The target is a bacterial helix-turn-helix domain protein.

Target sequence: MAKRLNQDTIIKLGHKIRIERQKRKMSQEKLAELAELNRNFVGMVERGETNITVKNIESIANAFEINIHELFVFII

Starting antibody Fv, with VH and VL each numbered sequentially: VH: QVQLQQSAAELARPGASVKMSCKASGYTFTDHAMHWIKQRPGQGLEWIGYIWPGSGYTEYNQKFRDKTTLTADKSSSTAYMQLSSLTSEDSAVYYCARFQYGYSRRLYWGQGTLVTVSA VL: QAVVTQESALTTSPGETVTLTCRSSTGAVADGRRVNWVQEKPDHLFTGLIGGGNIRIPGVPARFSGSLIGDKAALTITGAQTEDEAIYFCALRLSGHLVFGGGTKLTVL

In silico complex, binder last:
Amino acid sequence: MAKRLNQDTIIKLGHKIRIERQKRKMSQEKLAELAELNRNFVGMVERGETNITVKNIESIANAFEINIHELFVFII
Amino acid sequence: QVQLQQSAAELARPGASVKMSCKASGYTFTDHAMHWIKQRPGQGLEWIGYIWPGSGYTEYNQKFRDKTTLTADKSSSTAYMQLSSLTSEDSAVYYCARFQYGYSRRLYWGQGTLVTVSA
Amino acid sequence: QAVVTQESALTTSPGETVTLTCRSSTGAVADGRRVNWVQEKPDHLFTGLIGGGNIRIPGVPARFSGSLIGDKAALTITGAQTEDEAIYFCALRLSGHLVFGGGTKLTVL
């Protein structure tokens, strides 16, 4: 149960990150550069294939110039 | 030190267009959104939109979508806003700004460009 | 289309507590995390005060705090000082857009 709930949130977060990046016409490489993350990690995060720390989420939010909580405003 | 230097005041007739500039220095121009804001005398602030200079991606307040065009020149680190089909309601001070998000303290507003539309 | 409403003017005295409010016509202020507060001082000097609804920007005096009061966002200045005389704007993020309130002119006498 808890593991599945975490997985659903991770997938939704990855989707939101991809949407915000694509809106800005930003490559995964550019996002990784701005967030000081590995490019392959950004790809895995967007596909919901890996866990992500709060520190990494904050770095991504800063790269998009939004507050961290805005990454959790999922469009259903 | 981050600076946003805006172009000089504009005097224009109704129906004309004006294009103003915002030259950025002290940071990587292409890595941050540039916002534009309108302030009419005695009125509050109105958000016009932003541009991501690195990609040219823009977002507009619907009110200004047919009035404004945002562009950027990466080589000169300069953002531009063009106002078209001017009316007296376009008379205002227009600001470029780099908004602060998260823990960043690099929030800066340009000095403003006054646009006066008079018949 | 959202309209953000603020008091047009408030007067307070040094040492008093004053609360400025910010209301949205769409109710989006109920998620106060979308609210930022900005101070304007003479010659268009803009300073961020509160981000994320209640997060004081580093360097901002502790007397400034952000909160929710009912369906409104609030900026509270506890123990107002004469240098707090300014115009205060709230900015609300709605679906990727920013909407500013009309600003509250705070007079400290």

All structures and effects described here are computed, not measured, and real binding may differ.

## Variant 1

VH Trp52 packs against target Arg24, Met26, Phe64 and Glu65. What does p.Trp52Glu do?

Predicted binding is greatly reduced, so the starting design remains the current lead. No reliable binding pose emerges. A small, charged glutamate probably cannot replace the broad indole ring, and may repel target Glu65.

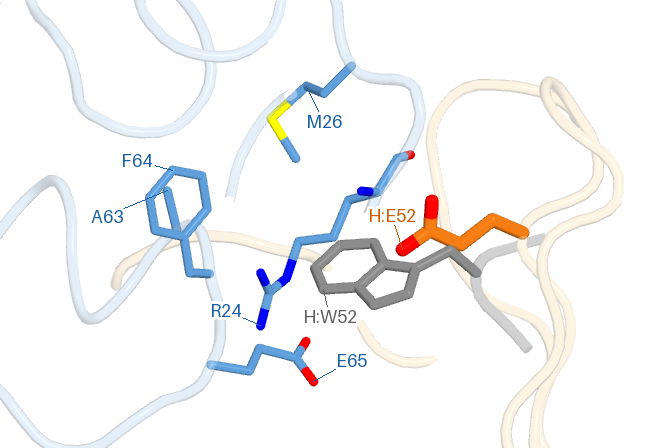
VH p.Trp52Glu, with the old side chain gray, the new one orange, and target Arg24, Met26, Phe64 and Glu65 blue. Only one of the repeated predictions is pictured each time, with dashes for its possible hydrogen bonds; the text follows the consensus of the predictions, so the two can differ.

## Variant 2

VL Arg93 only grazes target Asn67. Does p.Arg93Thr matter?

The swap is expected to enhance affinity and is carried forward. Threonine also just brushes Asn67, so the contacts do not explain the gain.

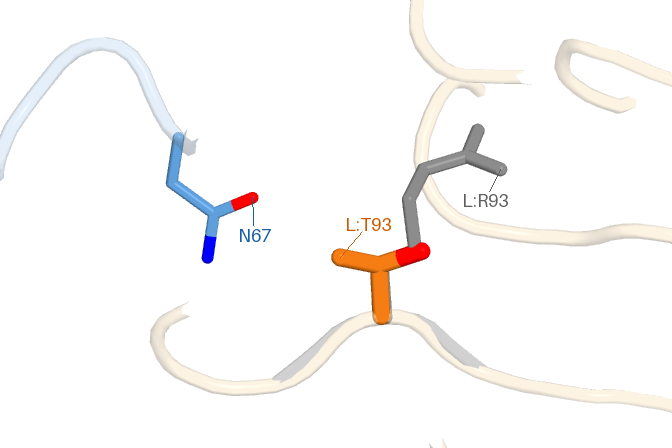
VL p.Arg93Thr beside target Asn67, with the old binder laid onto the new pose.

## Variant 3

VH Gly54 lightly touches target Arg24 and Lys25. What follows from p.Gly54Ser?

Predicted binding is greatly improved, making this the current lead. Ser54 hydrogen-bonds to the backbone of target Arg24, plausibly anchoring the binder's loop. Elsewhere, VH Tyr57 gains packing against target Arg24 and VH Tyr101 against target Asn62, although VH Asp31 now lies near the like charge of target Glu33.

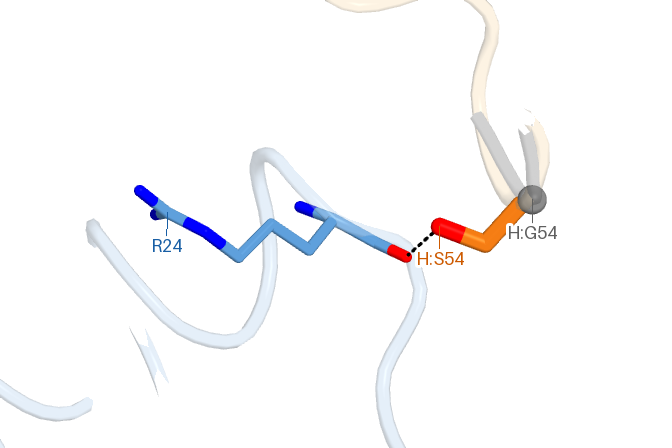
VH p.Gly54Ser beside target Arg24.

## Variant 4

VH Tyr103 makes marginal contact with target Glu58. How does p.Tyr103Ser fare?

Expected affinity stays about the same, and tyrosine is kept. Serine has no consistent target contact, and the ring apparently adds little.

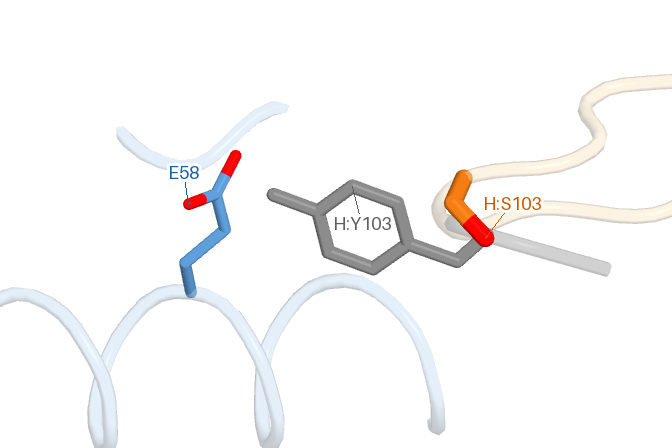
VH p.Tyr103Ser with target Glu58.

## Variant 5

VH Trp52 still lies against target Arg24, Met26, Phe64 and Glu65. What happens with p.Trp52Phe?

This swap is expected to reduce affinity sharply and is dropped. The binder can no longer be placed with confidence. An aromatic ring alone seems insufficient: the patch probably needs tryptophan's larger surface.

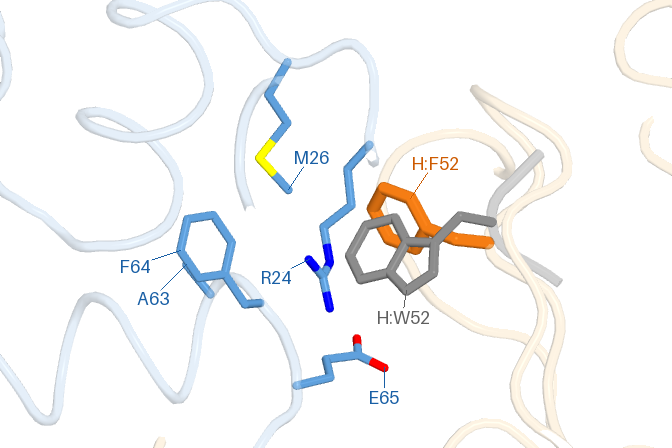
VH p.Trp52Phe with target Arg24, Met26, Phe64 and Glu65.

## Variant 6

In the current lead, the backbone of VL Thr93 hydrogen-bonds to target Asn67. What does p.Thr93Tyr change?

Predicted binding is essentially unchanged, so threonine stays. Tyrosine bonds to the backbone of target Glu65 instead, perhaps trading one hydrogen bond for another of similar worth.

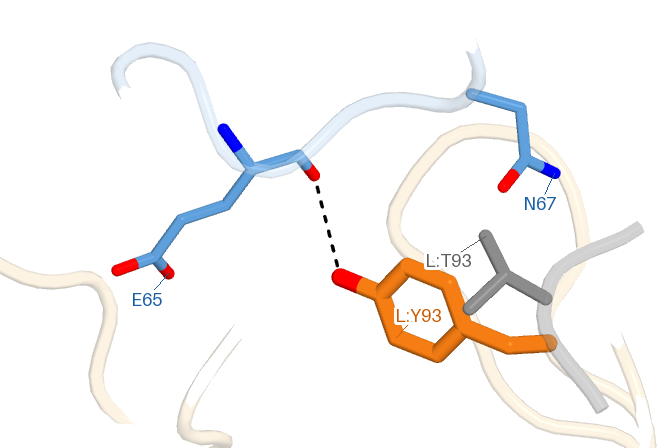
VL p.Thr93Tyr with target Glu65 and Asn67.

## Variant 7

VH Ser55 hydrogen-bonds to the backbone of target Lys23 and rests against Arg24 and Lys25. What is the effect of p.Ser55Thr?

Predicted affinity falls steeply, and serine is retained. The variant has no dependable pose. Threonine keeps the hydroxyl but adds a methyl group, which may not fit so close to the target's backbone.

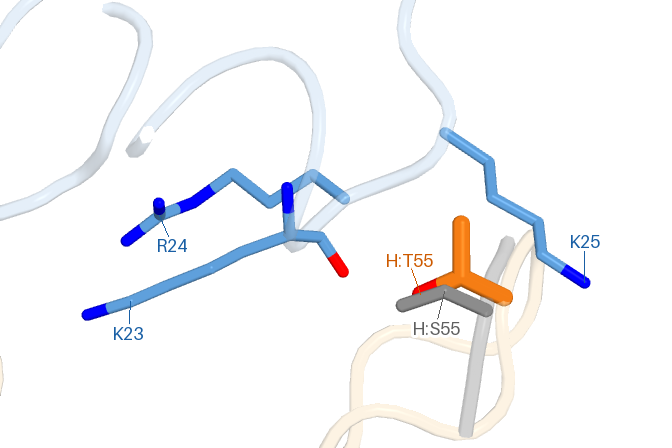
VH p.Ser55Thr laid onto the earlier pose, with target Lys23, Arg24 and Lys25.

## Variant 8

VH Tyr57 packs against target Lys23 and Arg24. How does p.Tyr57Ala compare?

Predicted binding is reduced, and the current lead stands. Alanine scarcely reaches Lys23, and VH Trp52 loses its packing with target Met26. The tyrosine ring probably gives the target's long side chains a surface that a methyl group cannot.

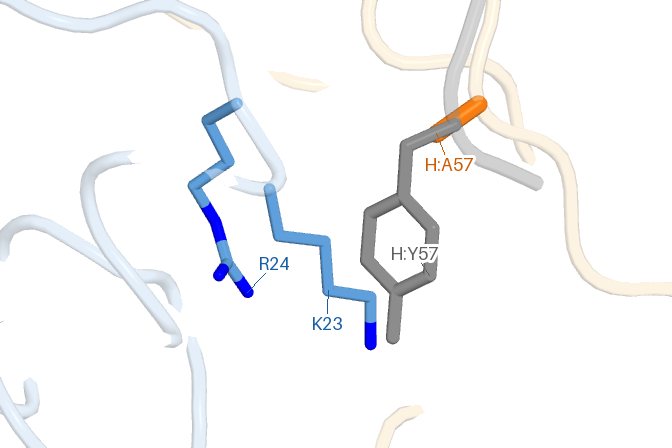
VH p.Tyr57Ala with target Lys23 and Arg24.

## Variant 9

VH Asp31 forms a salt bridge with target Lys30, packs against Lys30 and Leu34, and sits near the negative Glu33. What comes of p.Asp31Leu?

A large loss of affinity is expected, so aspartate stays. No trustworthy pose is found. Leucine removes the like charge but cannot pair with Lys30, suggesting that the salt bridge outweighs any repulsion.

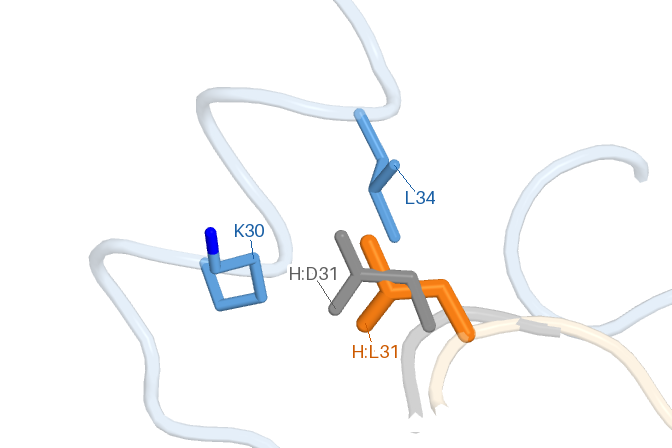
VH p.Asp31Leu with target Lys30 and Leu34.

## Variant 10

VL Thr93 bonds through its backbone to target Asn67. Does p.Thr93Ile make a difference?

Predicted binding holds about level, and the swap is not adopted. Isoleucine keeps the bond, which needs no side-chain hydroxyl. VH Tyr101 loses its packing with target Asn62, at no evident cost.

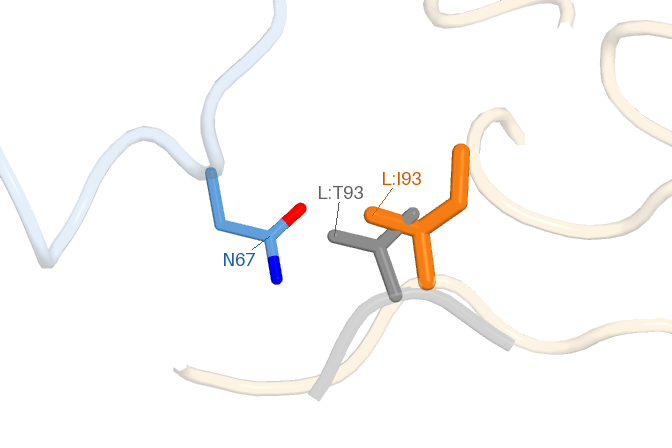
VL p.Thr93Ile beside target Asn67.

## Variant 11

VL Arg34 rests against target Asn67. What does p.Arg34Thr do?

Little change in affinity is expected, and arginine remains. Threonine only skims Asn67, so the lost packing appears to be of minor value.

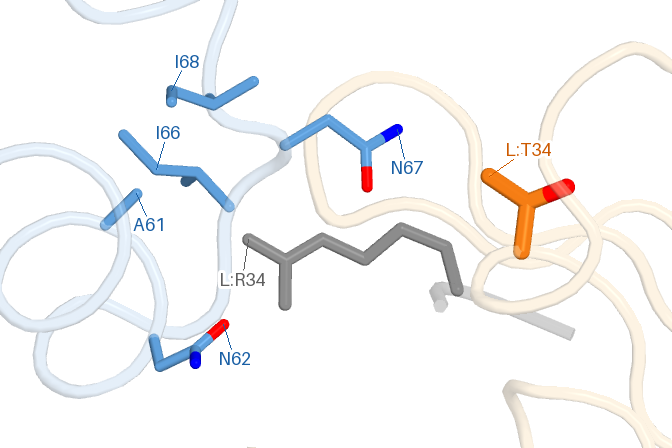
VL p.Arg34Thr with target Asn62, Ile66 and Asn67.

## Variant 12

VH Phe99 grazes target Glu65, VL Asp31 has no stable target contact, and VL Arg33 forms a salt bridge with target Glu58. What happens when VH p.Phe99Leu, VL p.Asp31Asn and VL p.Arg33Tyr come together?

The combination is expected to enhance affinity, and all three swaps enter the current lead. VL Tyr33 packs against and hydrogen-bonds to target His69, replacing the salt bridge. VH Leu99 still only grazes Glu65, and VL Asn31 finds no regular partner. Packing is lost between VH Trp52 and target Met26, and between VH Tyr57 and target Arg24. Tyrosine's ring and hydroxyl plausibly suit histidine, but no single swap can be credited.

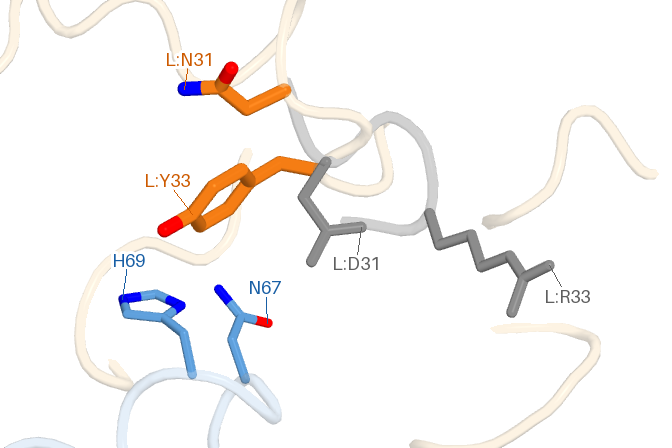
VL p.Arg33Tyr and p.Asp31Asn with target Asn67 and His69, the old binder laid onto the new pose.

## Variant 13

VH Ser55 still bonds to the backbone of target Lys23 and packs against Arg24 and Lys25. How does p.Ser55Lys fare?

Predicted binding is greatly reduced, and the swap is discarded. The pose becomes uncertain. As with threonine, extra bulk is a likely cause, here perhaps compounded by positive charge beside three basic target residues.

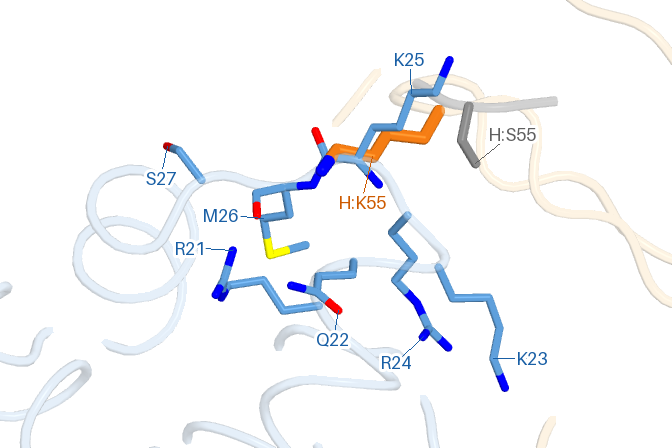
VH p.Ser55Lys laid onto the earlier pose, with target Arg21 through Ser27.

## Variant 14

VH His32 hydrogen-bonds to target Glu65, VH Tyr57 packs against target Lys23, and the VL Ser95 backbone bonds to target Glu70. What is the joint effect of VH p.His32Lys, VH p.Tyr57Ala and VL p.Ser95Tyr?

Together they are expected to reduce affinity, and none is kept. VL Tyr95 retains the backbone bond and adds packing with target Glu70 and Val73, while VL Tyr33 gains packing and a hydrogen bond with Glu70.

However, VH Lys32 hardly touches target Glu65, and VH Ala57 lies against target Arg24 and Lys25. VH Ser54 loses its bond to the target backbone, VH Ser55 shifts its bond from Lys23 to Arg24, and VH Asp31 loses packing with target Lys30. The VH disruption may outweigh the added VL contacts. Alanine at VH 57 is unfavorable alone in variant 8, but each swap's share here is unknown.

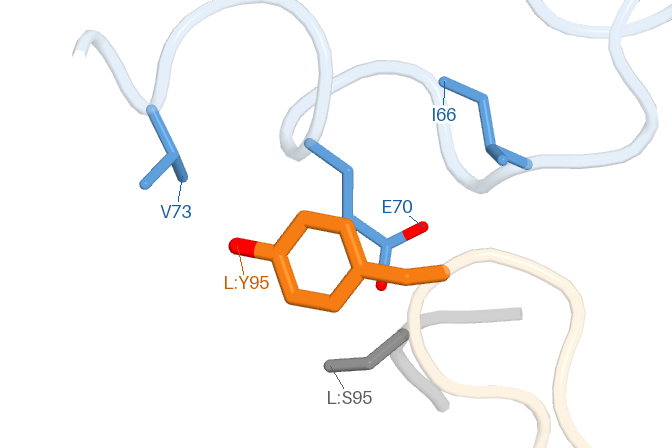
VL p.Ser95Tyr with target Ile66, Glu70 and Val73.

## Variant 15

VL Gly96 lightly touches target Glu65 and Glu70. What follows from p.Gly96Lys?

Predicted binding is effectively unchanged, so glycine stays. Lysine forms no lasting target contact, which may be why its charge brings no benefit near these glutamates. VH Trp52, VH Tyr57 and VL Ser95 gain packing with target Met26, Arg24 and Glu70, respectively, without a clear payoff.

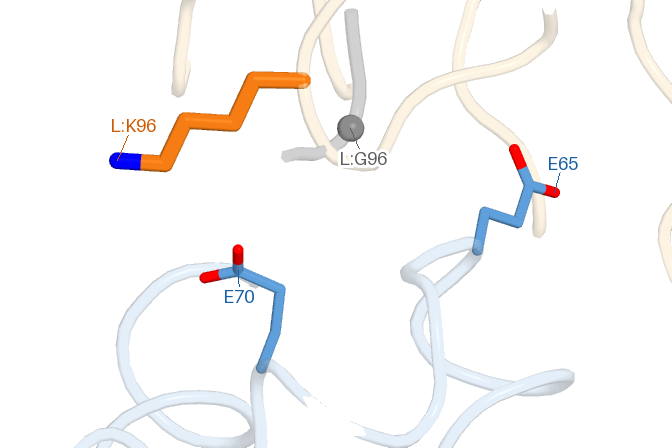
VL p.Gly96Lys with target Glu65 and Glu70.

## Variant 16

VH Tyr57 lies against target Lys23. What does p.Tyr57Lys do?

Expected affinity drops sharply, and tyrosine is kept. No convincing pose results. Lysine, like alanine, lacks the ring, and repulsion from Lys23 may explain its heavier penalty.

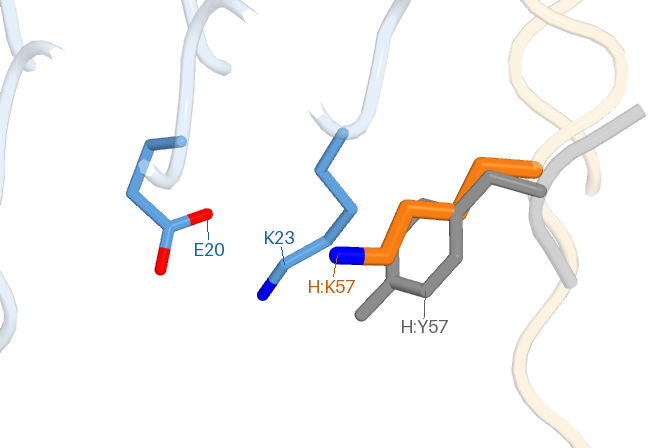
VH p.Tyr57Lys laid onto the earlier pose, with target Glu20 and Lys23.

## What the target wants

The best design is variant 12, with predicted binding greatly improved over the start. It carries VH p.Gly54Ser and p.Phe99Leu, plus VL p.Asp31Asn, p.Arg33Tyr and p.Arg93Thr.

Final sequence: VH: QVQLQQSAAELARPGASVKMSCKASGYTFTDHAMHWIKQRPGQGLEWIGYIWPSSGYTEYNQKFRDKTTLTADKSSSTAYMQLSSLTSEDSAVYYCARLQYGYSRRLYWGQGTLVTVSA VL: QAVVTQESALTTSPGETVTLTCRSSTGAVANGYRVNWVQEKPDHLFTGLIGGGNIRIPGVPARFSGSLIGDKAALTITGAQTEDEAIYFCALTLSGHLVFGGGTKLTVL

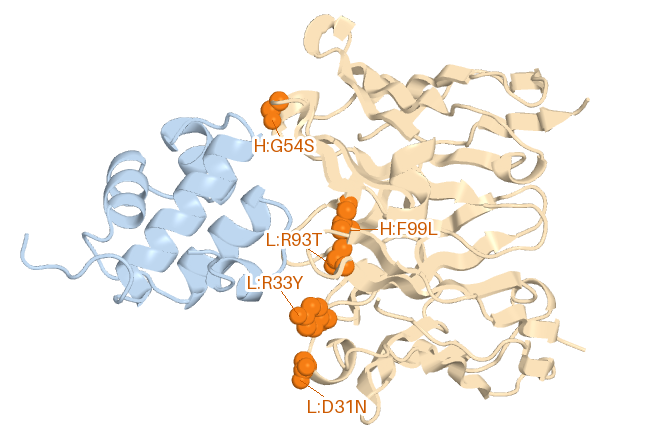
The final complex, with the target pale blue, the binder pale orange and side chains that differ from the start as orange spheres.

The predictions favor tryptophan at VH 52 against target Arg24, Phe64 and Glu65, small serines at VH 54 and 55 bonding to the target backbone, and tyrosine at VH 57 against target Lys23. They also favor aspartate at VH 31, paired with target Lys30. VH His32, Ala33 and Tyr101 hydrogen-bond to target Glu65, and VH Arg105 to target Asn67, though none is tested alone.

In VL, tyrosine at 33 against target His69 is favored as part of a triple swap. At VL 93, threonine improves on arginine, and isoleucine or tyrosine does about as well. VH 103, VL 34 and VL 96 each tolerate the one swap tried.

The predictions argue against shrinking VH 52, enlarging VH 55, removing the ring at VH 57, replacing the VH 31 acid with a hydrophobic side chain, or placing lysine opposite the target's basic Lys23–Lys25 stretch.